A lone tryptophan stands out on one largely helical patch of MtrR, an HTH-type transcriptional regulator from Rhodobacterales. That patch is the target site for a 116-residue nanobody, our binder. Every structure and every effect on binding described here is a computational prediction, not a measurement.

Target sequence: MSTANPDPKTQIILQAAWEGFSAYGFRKTSMDDIARGAGMSRPALYLHFKNKEAIFRALVEGYYATARAEITAALQVDGALSQKLARAFAAHGGETMEAMMTSAHGMELFEASMSVAGEAIEAGEASLRDLYTDWLADEAAQGRLRLSGEACDMARLFCACLKGVKHTSQSFETYRRGVQDYAALCAQALQL

Starting binder: EVQLVESGGGLVQPGRSLTLSCAASGFSLNLFQMGWYRQAPGKQRELVAAIVVFFNNYADSVKGRFTISRDNAKNSIYLQMNSLRPEDTALYYCAAEHGSKKKIYWGQGTQVTVSS

Numbering runs sequentially along each chain, without an antibody scheme. Each variant carries substitutions in the parent sequence, meaning the best binder so far.

## Variant 1: positions 52 and 53

What happens to binding if we go with V52→T/V53→T?

Result: Predicted binding gets much weaker. Both valines belong to the binder's CDR2 loop: V52 rests against target Q11, and V53 against target L14, Q15 and W18. Threonine keeps valine's shape but trades a methyl for a hydroxyl, and the variant has no reliable placement on the target. Burying polar groups may be the cost, though we cannot say which matters more.

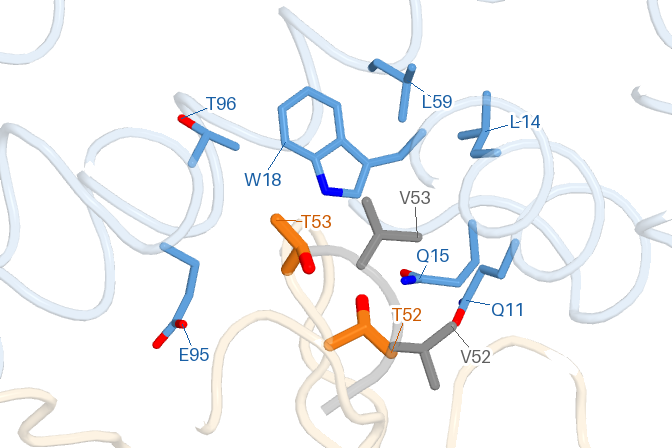
V52→T/V53→T near target Q11, L14, Q15 and W18, with old side chains gray, new ones orange and target residues blue. Here and below, any dashes link polar atoms that lie close in one sampled model; the discussion ignores those that don't recur across predictions.

## Variant 2: positions 52 and 57

Does binding rise after V52→Y/N57→A?

Result: No, it is predicted to fall sharply. Tyrosine brings a large ring to where valine meets target Q11, while alanine removes the CDR2 amide that hydrogen-bonds to target N5 and Q11. Either crowding or lost bonds could explain why no convincing complex emerges.

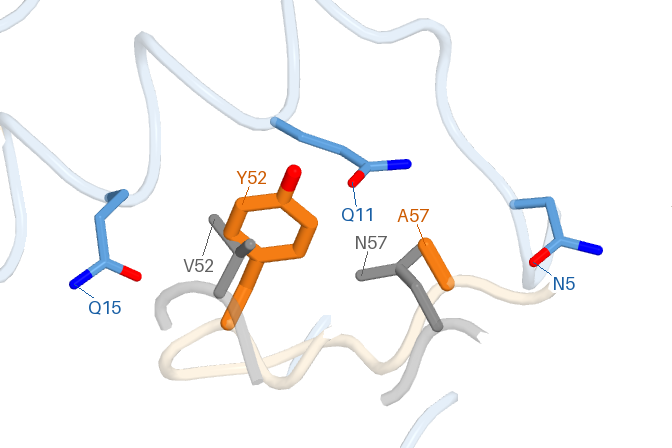
V52→Y/N57→A beside target N5, Q11 and Q15.

## Variant 3: position 54

So if I introduce F54→I, does binding go down?

Result: Yes, modelled binding drops steeply. The binder's F54, in CDR2, nestles among target W18, L59, G62, Y63 and T96. Isoleucine is hydrophobic too, but shorter and branched, and it yields no trustworthy pose. This surface probably needs the reach and flat face of a ring.

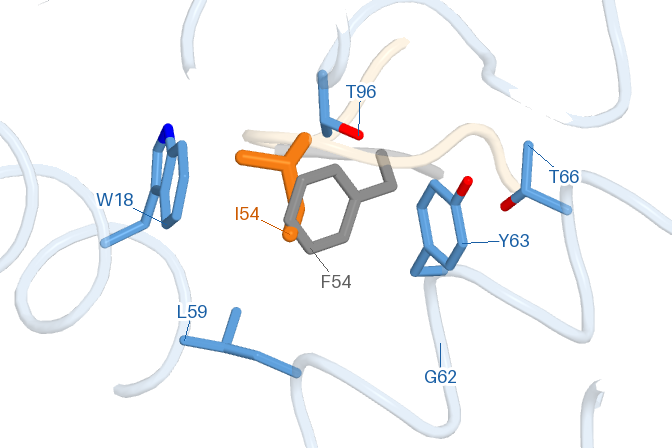
F54→I among target W18, L59, G62, Y63, T66 and T96.

## Variant 4: position 54

Does F54→W undermine what the parent sequence already does well?

Result: Yes, it badly undermines predicted binding. Tryptophan keeps the aromatic character, yet the binder's placement becomes uncertain. Its double ring is plausibly too bulky for the space phenylalanine occupies beside target G62 and Y63.

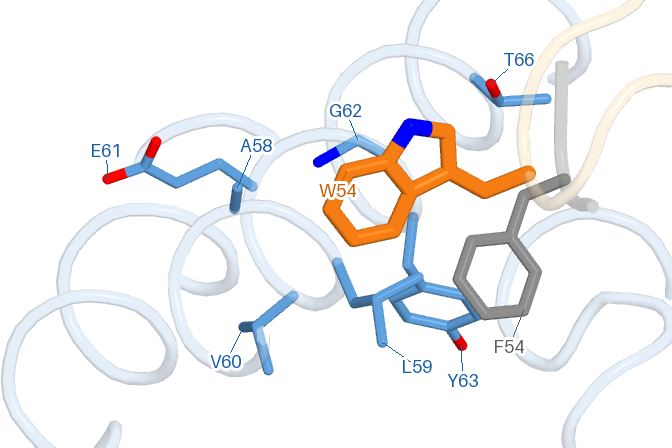
F54→W laid onto the parent's pose, near target L59, G62, Y63 and T66.

## Variant 5: position 57

How would you characterise the impact of N57→Q on the bound state?

Result: The computed bound state is strongly destabilised. Glutamine offers the same amide one carbon farther out, but no dependable pose remains. Hydrogen bonds are sensitive to distance and angle, so the extra length may spoil those that asparagine makes with target N5 and Q11.

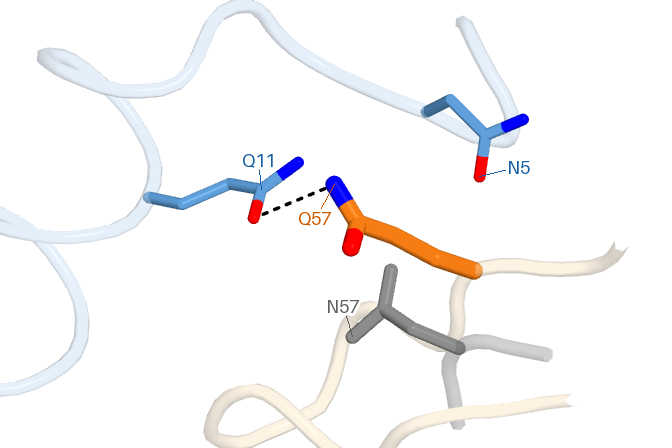
N57→Q next to target N5 and Q11.

## Variant 6: positions 55 and 56

Does F55→L/N56→S render the binder less effective?

Result: Yes, it is predicted to be far less effective. In CDR2, F55 lies against target N5, P6, Q11, L14 and G62, and N56 has a backbone hydrogen bond with target N5. Leucine probably covers less of that surface, but with two substitutions and no settled complex, the blame cannot be divided.

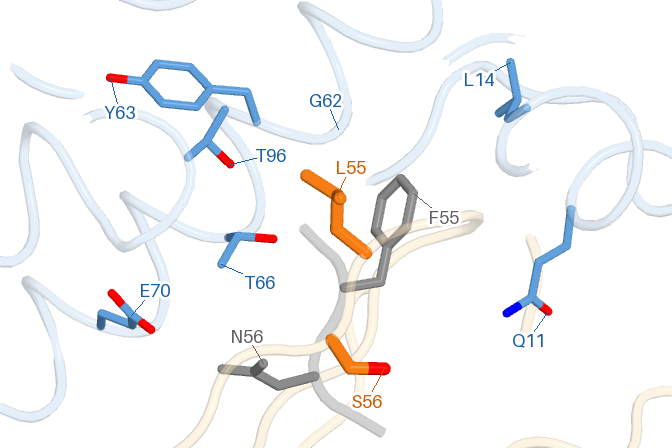
F55→L/N56→S near target Q11, L14, G62, T66 and E70.

## Variant 7: positions 53 and 57

What happens to binding with V53→L/N57→A?

Result: It is expected to get much weaker. Leucine lengthens the side chain facing target L14, Q15 and W18, and alanine again gives up the hydrogen bonds to target N5 and Q11. The variant cannot be placed with confidence, and either change might be responsible.

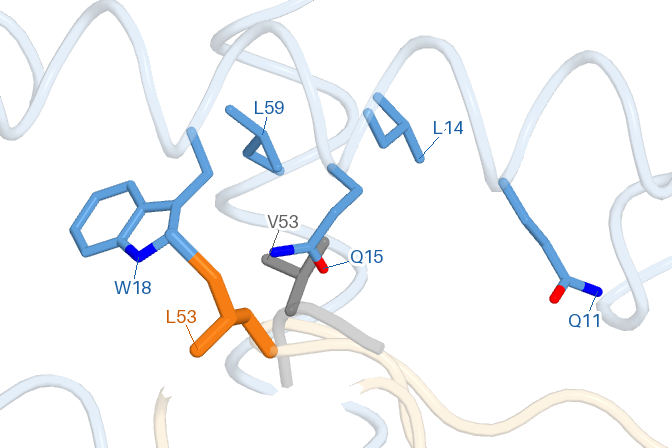
V53→L among target Q11, L14, Q15, W18 and L59.

## Variant 8: positions 31 and 99

Does binding rise after L31→H/G99→Q?

Result: No, computed binding falls a long way. The binder's L31, in CDR1, only grazes target Q15 and E19, and its G99, in CDR3, only brushes target G37. No reliable pose survives, and such light contacts do not explain so large a loss.

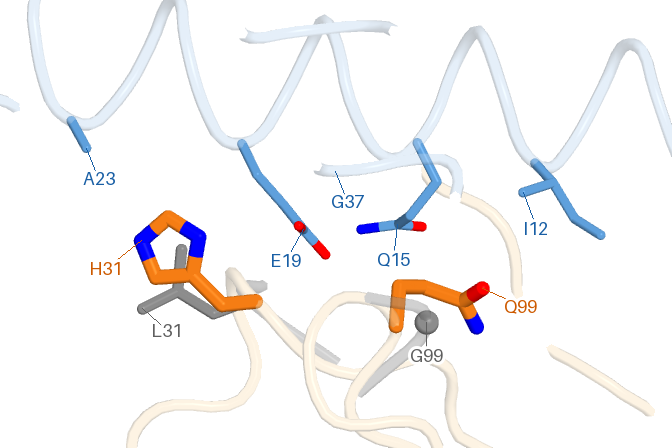
L31→H/G99→Q laid onto the parent's pose, near target I12, Q15, E19 and G37.

## Variant 9: position 55

If I introduce F55→M, does binding go down?

Result: Yes, predicted binding drops heavily. Flexible methionine replaces the ring that spans the target from N5 and P6 to G62, and the complex is no longer well defined. Here position 55 changes alone, which suggests that hydrophobicity without a rigid ring is insufficient.

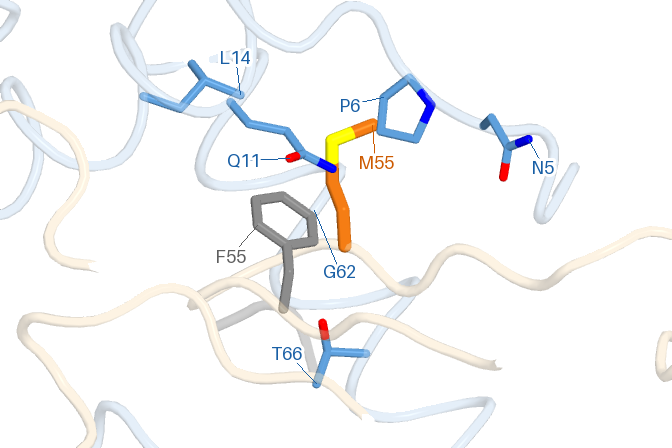
F55→M beside target N5, P6, Q11, L14 and G62.

## Variant 10: position 52

Does V52→F undermine the parent sequence's hold on the target?

Result: Yes, severely, according to the prediction. Valine fits against target Q11, whereas phenylalanine leaves no credible arrangement. Together with the earlier tyrosine, this hints that there is little room for a ring here.

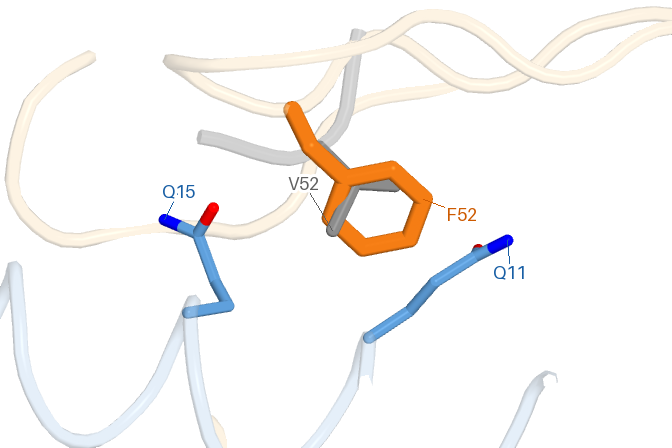
V52→F next to target Q11 and Q15.

## Variant 11: positions 53 and 100

What does V53→N/S100→Y do to the bound state?

Result: The modelled bound state is greatly destabilised. Asparagine puts a polar amide where valine meets the hydrophobic L14 and W18 of the target. In CDR3, tyrosine replaces a small serine that touches target G37. With the pose uncertain, this pair alone cannot tell us whether polarity or bulk is at fault.

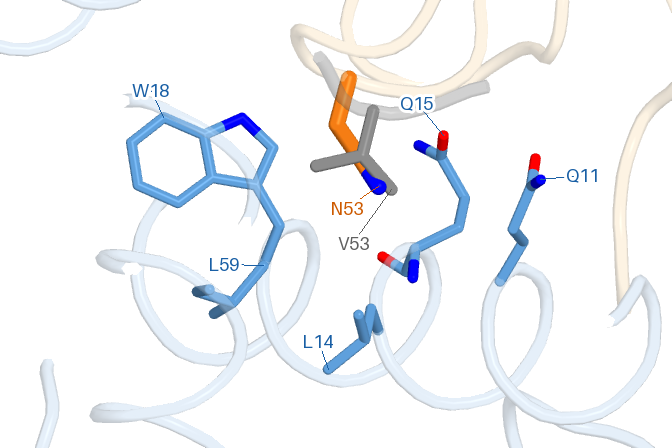
V53→N laid onto the parent's pose, near target L14, Q15 and W18.

## Variant 12: positions 55 and 100

Is the binder less effective with F55→S/S100→T?

Result: Yes, its predicted binding is far poorer. Serine strips away the ring lying on target P6, Q11 and L14, while threonine adds a methyl near target G37. No clear binding mode remains. Losing the ring would fit the methionine result, although threonine may contribute too.

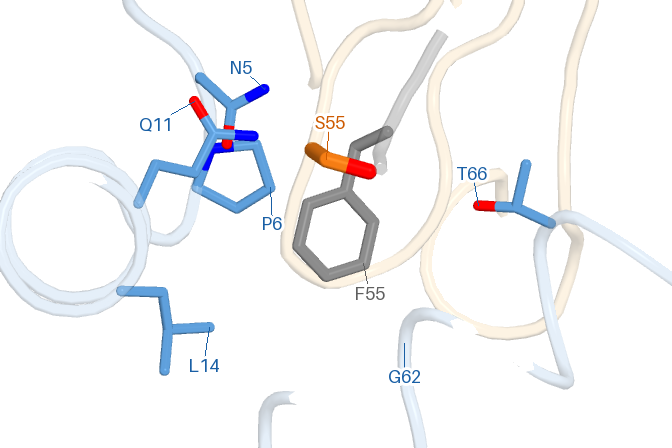
F55→S beside target N5, P6, Q11, L14 and G62.

## Variant 13: position 99

What happens to binding if we go with G99→N?

Result: Predicted binding gets weaker, and the starting binder remains the parent sequence. The glycine hardly touches target G37, and the variant has no dependable placement, so contacts offer little explanation. Perhaps CDR3 relies on glycine's small size or backbone freedom.

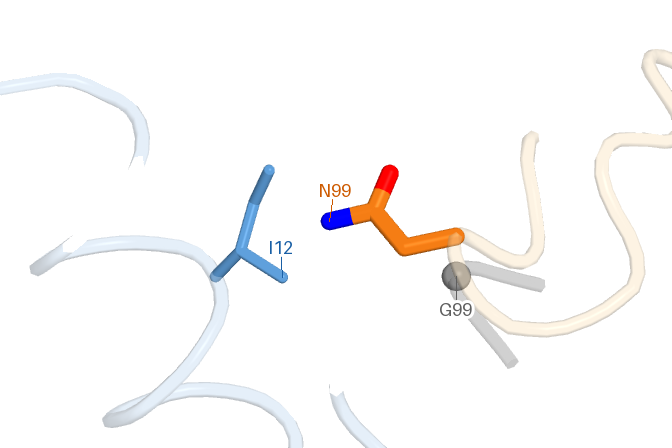
G99→N laid onto the parent's pose, with target I12.

## Variant 14: position 56

Does binding rise after N56→K?

Result: Yes, it is predicted to rise greatly. Lysine keeps the backbone hydrogen bond with target N5 and adds salt bridges to target E70 and E95. A long, positive side chain appears to suit these acidic neighbours. That seems to outweigh two losses: binder F54's backbone hydrogen bond with target T66, and binder R70's packing against target E95. K56 joins the parent sequence.

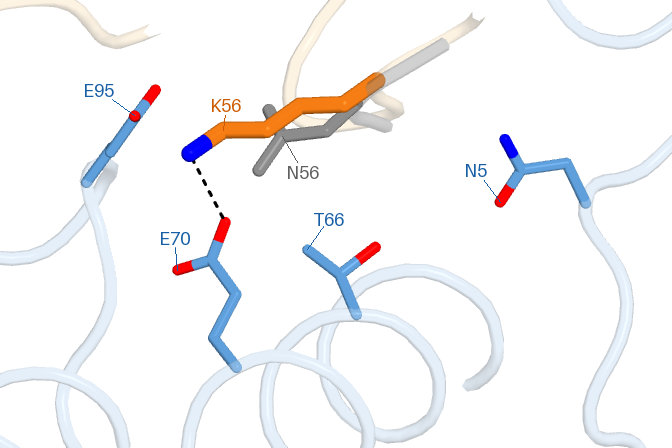
N56→K with target N5, T66, E70 and E95.

## Variant 15: position 100

So if I now introduce S100→Y, does binding go down?

Result: No, modelled binding goes up. In the current parent, serine makes a backbone-to-backbone hydrogen bond with target G37. Tyrosine lies against target A16, E19, D33 and G37 and hydrogen-bonds to the backbone of A16 and D33, apparently using both ring and hydroxyl. Binder G99 also gains a backbone hydrogen bond with target E19, and binder K102 bonds to the backbone of target R36, while binder L31 loses its packing on E19.

Y100 is carried forward with K56. In hindsight, V53→N is the likelier culprit in variant 11, though the parent sequence differs.

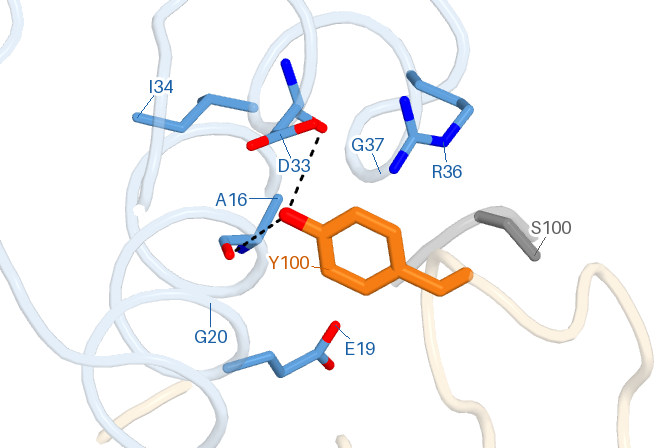
S100→Y with the old binder laid onto the new pose, near target A16, E19, D33, R36 and G37.

## Variant 16: positions 31 and 54

Does L31→K/F54→H undermine what the parent sequence does well?

Result: Yes, predicted binding suffers greatly. Lysine adds a charge where leucine skims target Q15, W18, E19 and S22. Histidine offers a smaller, more polar ring where phenylalanine meets target L59, G62, Y63, T66 and T96. The pose becomes unreliable, consistent with the sensitivity of position 54, but neither substitution is tested alone.

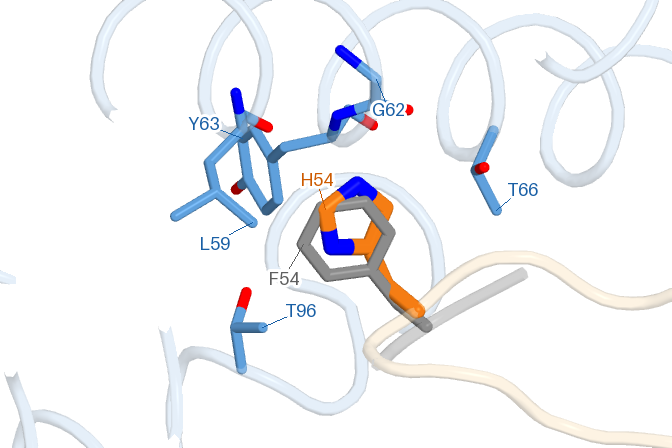
F54→H among target L59, G62, Y63, T66 and T96.

## Variant 17: position 57

How would you characterise the impact of N57→S on the bound state?

Result: The computed bound state is strongly destabilised. Asparagine hydrogen-bonds to target N5 and Q11, whereas serine scarcely reaches N5. Binder H98 also loses its packing against target E19, and a salt bridge from binder K56 to target E95, regained in this model, does not compensate. Serine seems too short, much as glutamine seems too long.

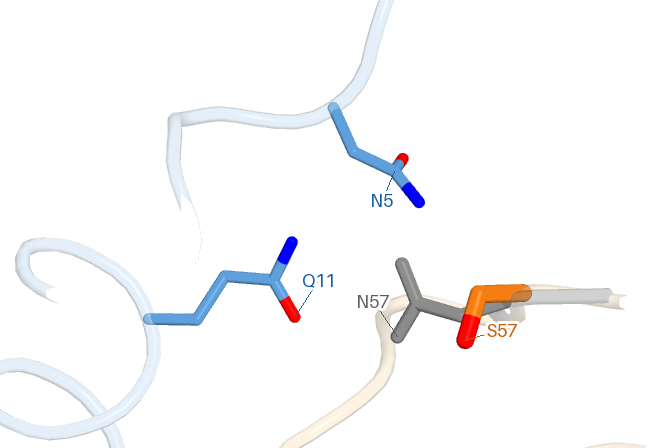
N57→S next to target N5 and Q11.

## Variant 18: positions 54 and 55

Does F54→Y/F55→Y render the binder less effective?

Result: No, it is predicted to be more effective, and both substitutions are kept. Each preserves a six-membered ring and adds a hydroxyl. Binder Y54 still rests on target G62, Y63, T66 and T96, and exchanges packing on L59 for hydrogen bonds to the backbone of L59 and Y63. Binder Y55 retains target N5, P6 and Q11 but gives up L14 and G62, while binder L31 gains packing on target S22. The new hydrogen bonds are a plausible reason, but the credit belongs to the pair.

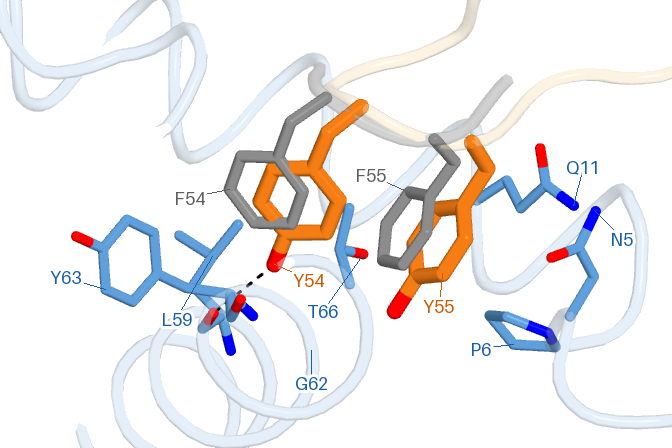
F54→Y/F55→Y with target N5, P6, Q11, L59, G62, Y63 and T66.

## What does this target want?

The best design overall carries F54→Y/F55→Y/N56→K/S100→Y. Its predicted binding is far better than that of the starting binder, and its interface is modelled with confidence.

Final binder: EVQLVESGGGLVQPGRSLTLSCAASGFSLNLFQMGWYRQAPGKQRELVAAIVVYYKNYADSVKGRFTISRDNAKNSIYLQMNSLRPEDTALYYCAAEHGYKKKIYWGQGTQVTVSS

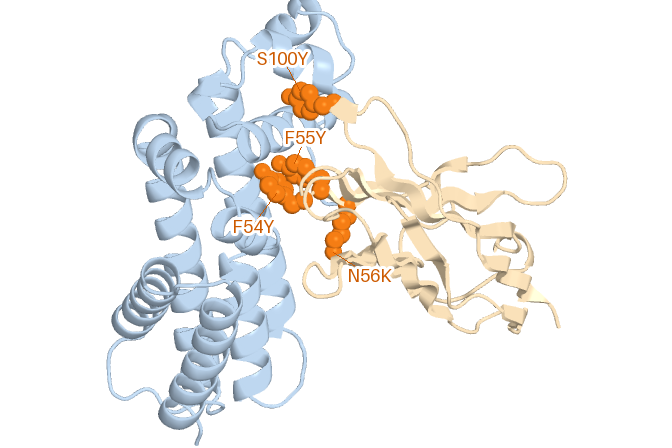
The whole final complex, with the target pale blue, the binder pale orange and side chains that differ from the start as orange spheres.

The predictions favor an interface carried by the binder's CDR2. Compact valines at 52 and 53 suit the target helix bearing Q11, L14 and Q15. Binder positions 54 and 55 call for six-membered aromatic rings, with a pair of tyrosines faring best. Asparagine at 57 has the reach to hydrogen-bond to target Q11. Lysine at 56 is favored near target E70 and E95, although its salt bridges are absent from the final model, so the charge explanation stays tentative.

In CDR3, the predictions favor tyrosine at 100, spanning target A16 and D33, with glycine retained at 99. They argue against rings at 52, a bulkier ring at 54, non-aromatic side chains at 54 or 55, and any longer or shorter replacement tried at 57. Polar residues at 31, 52 and 53 also look risky, though that evidence comes only from paired substitutions.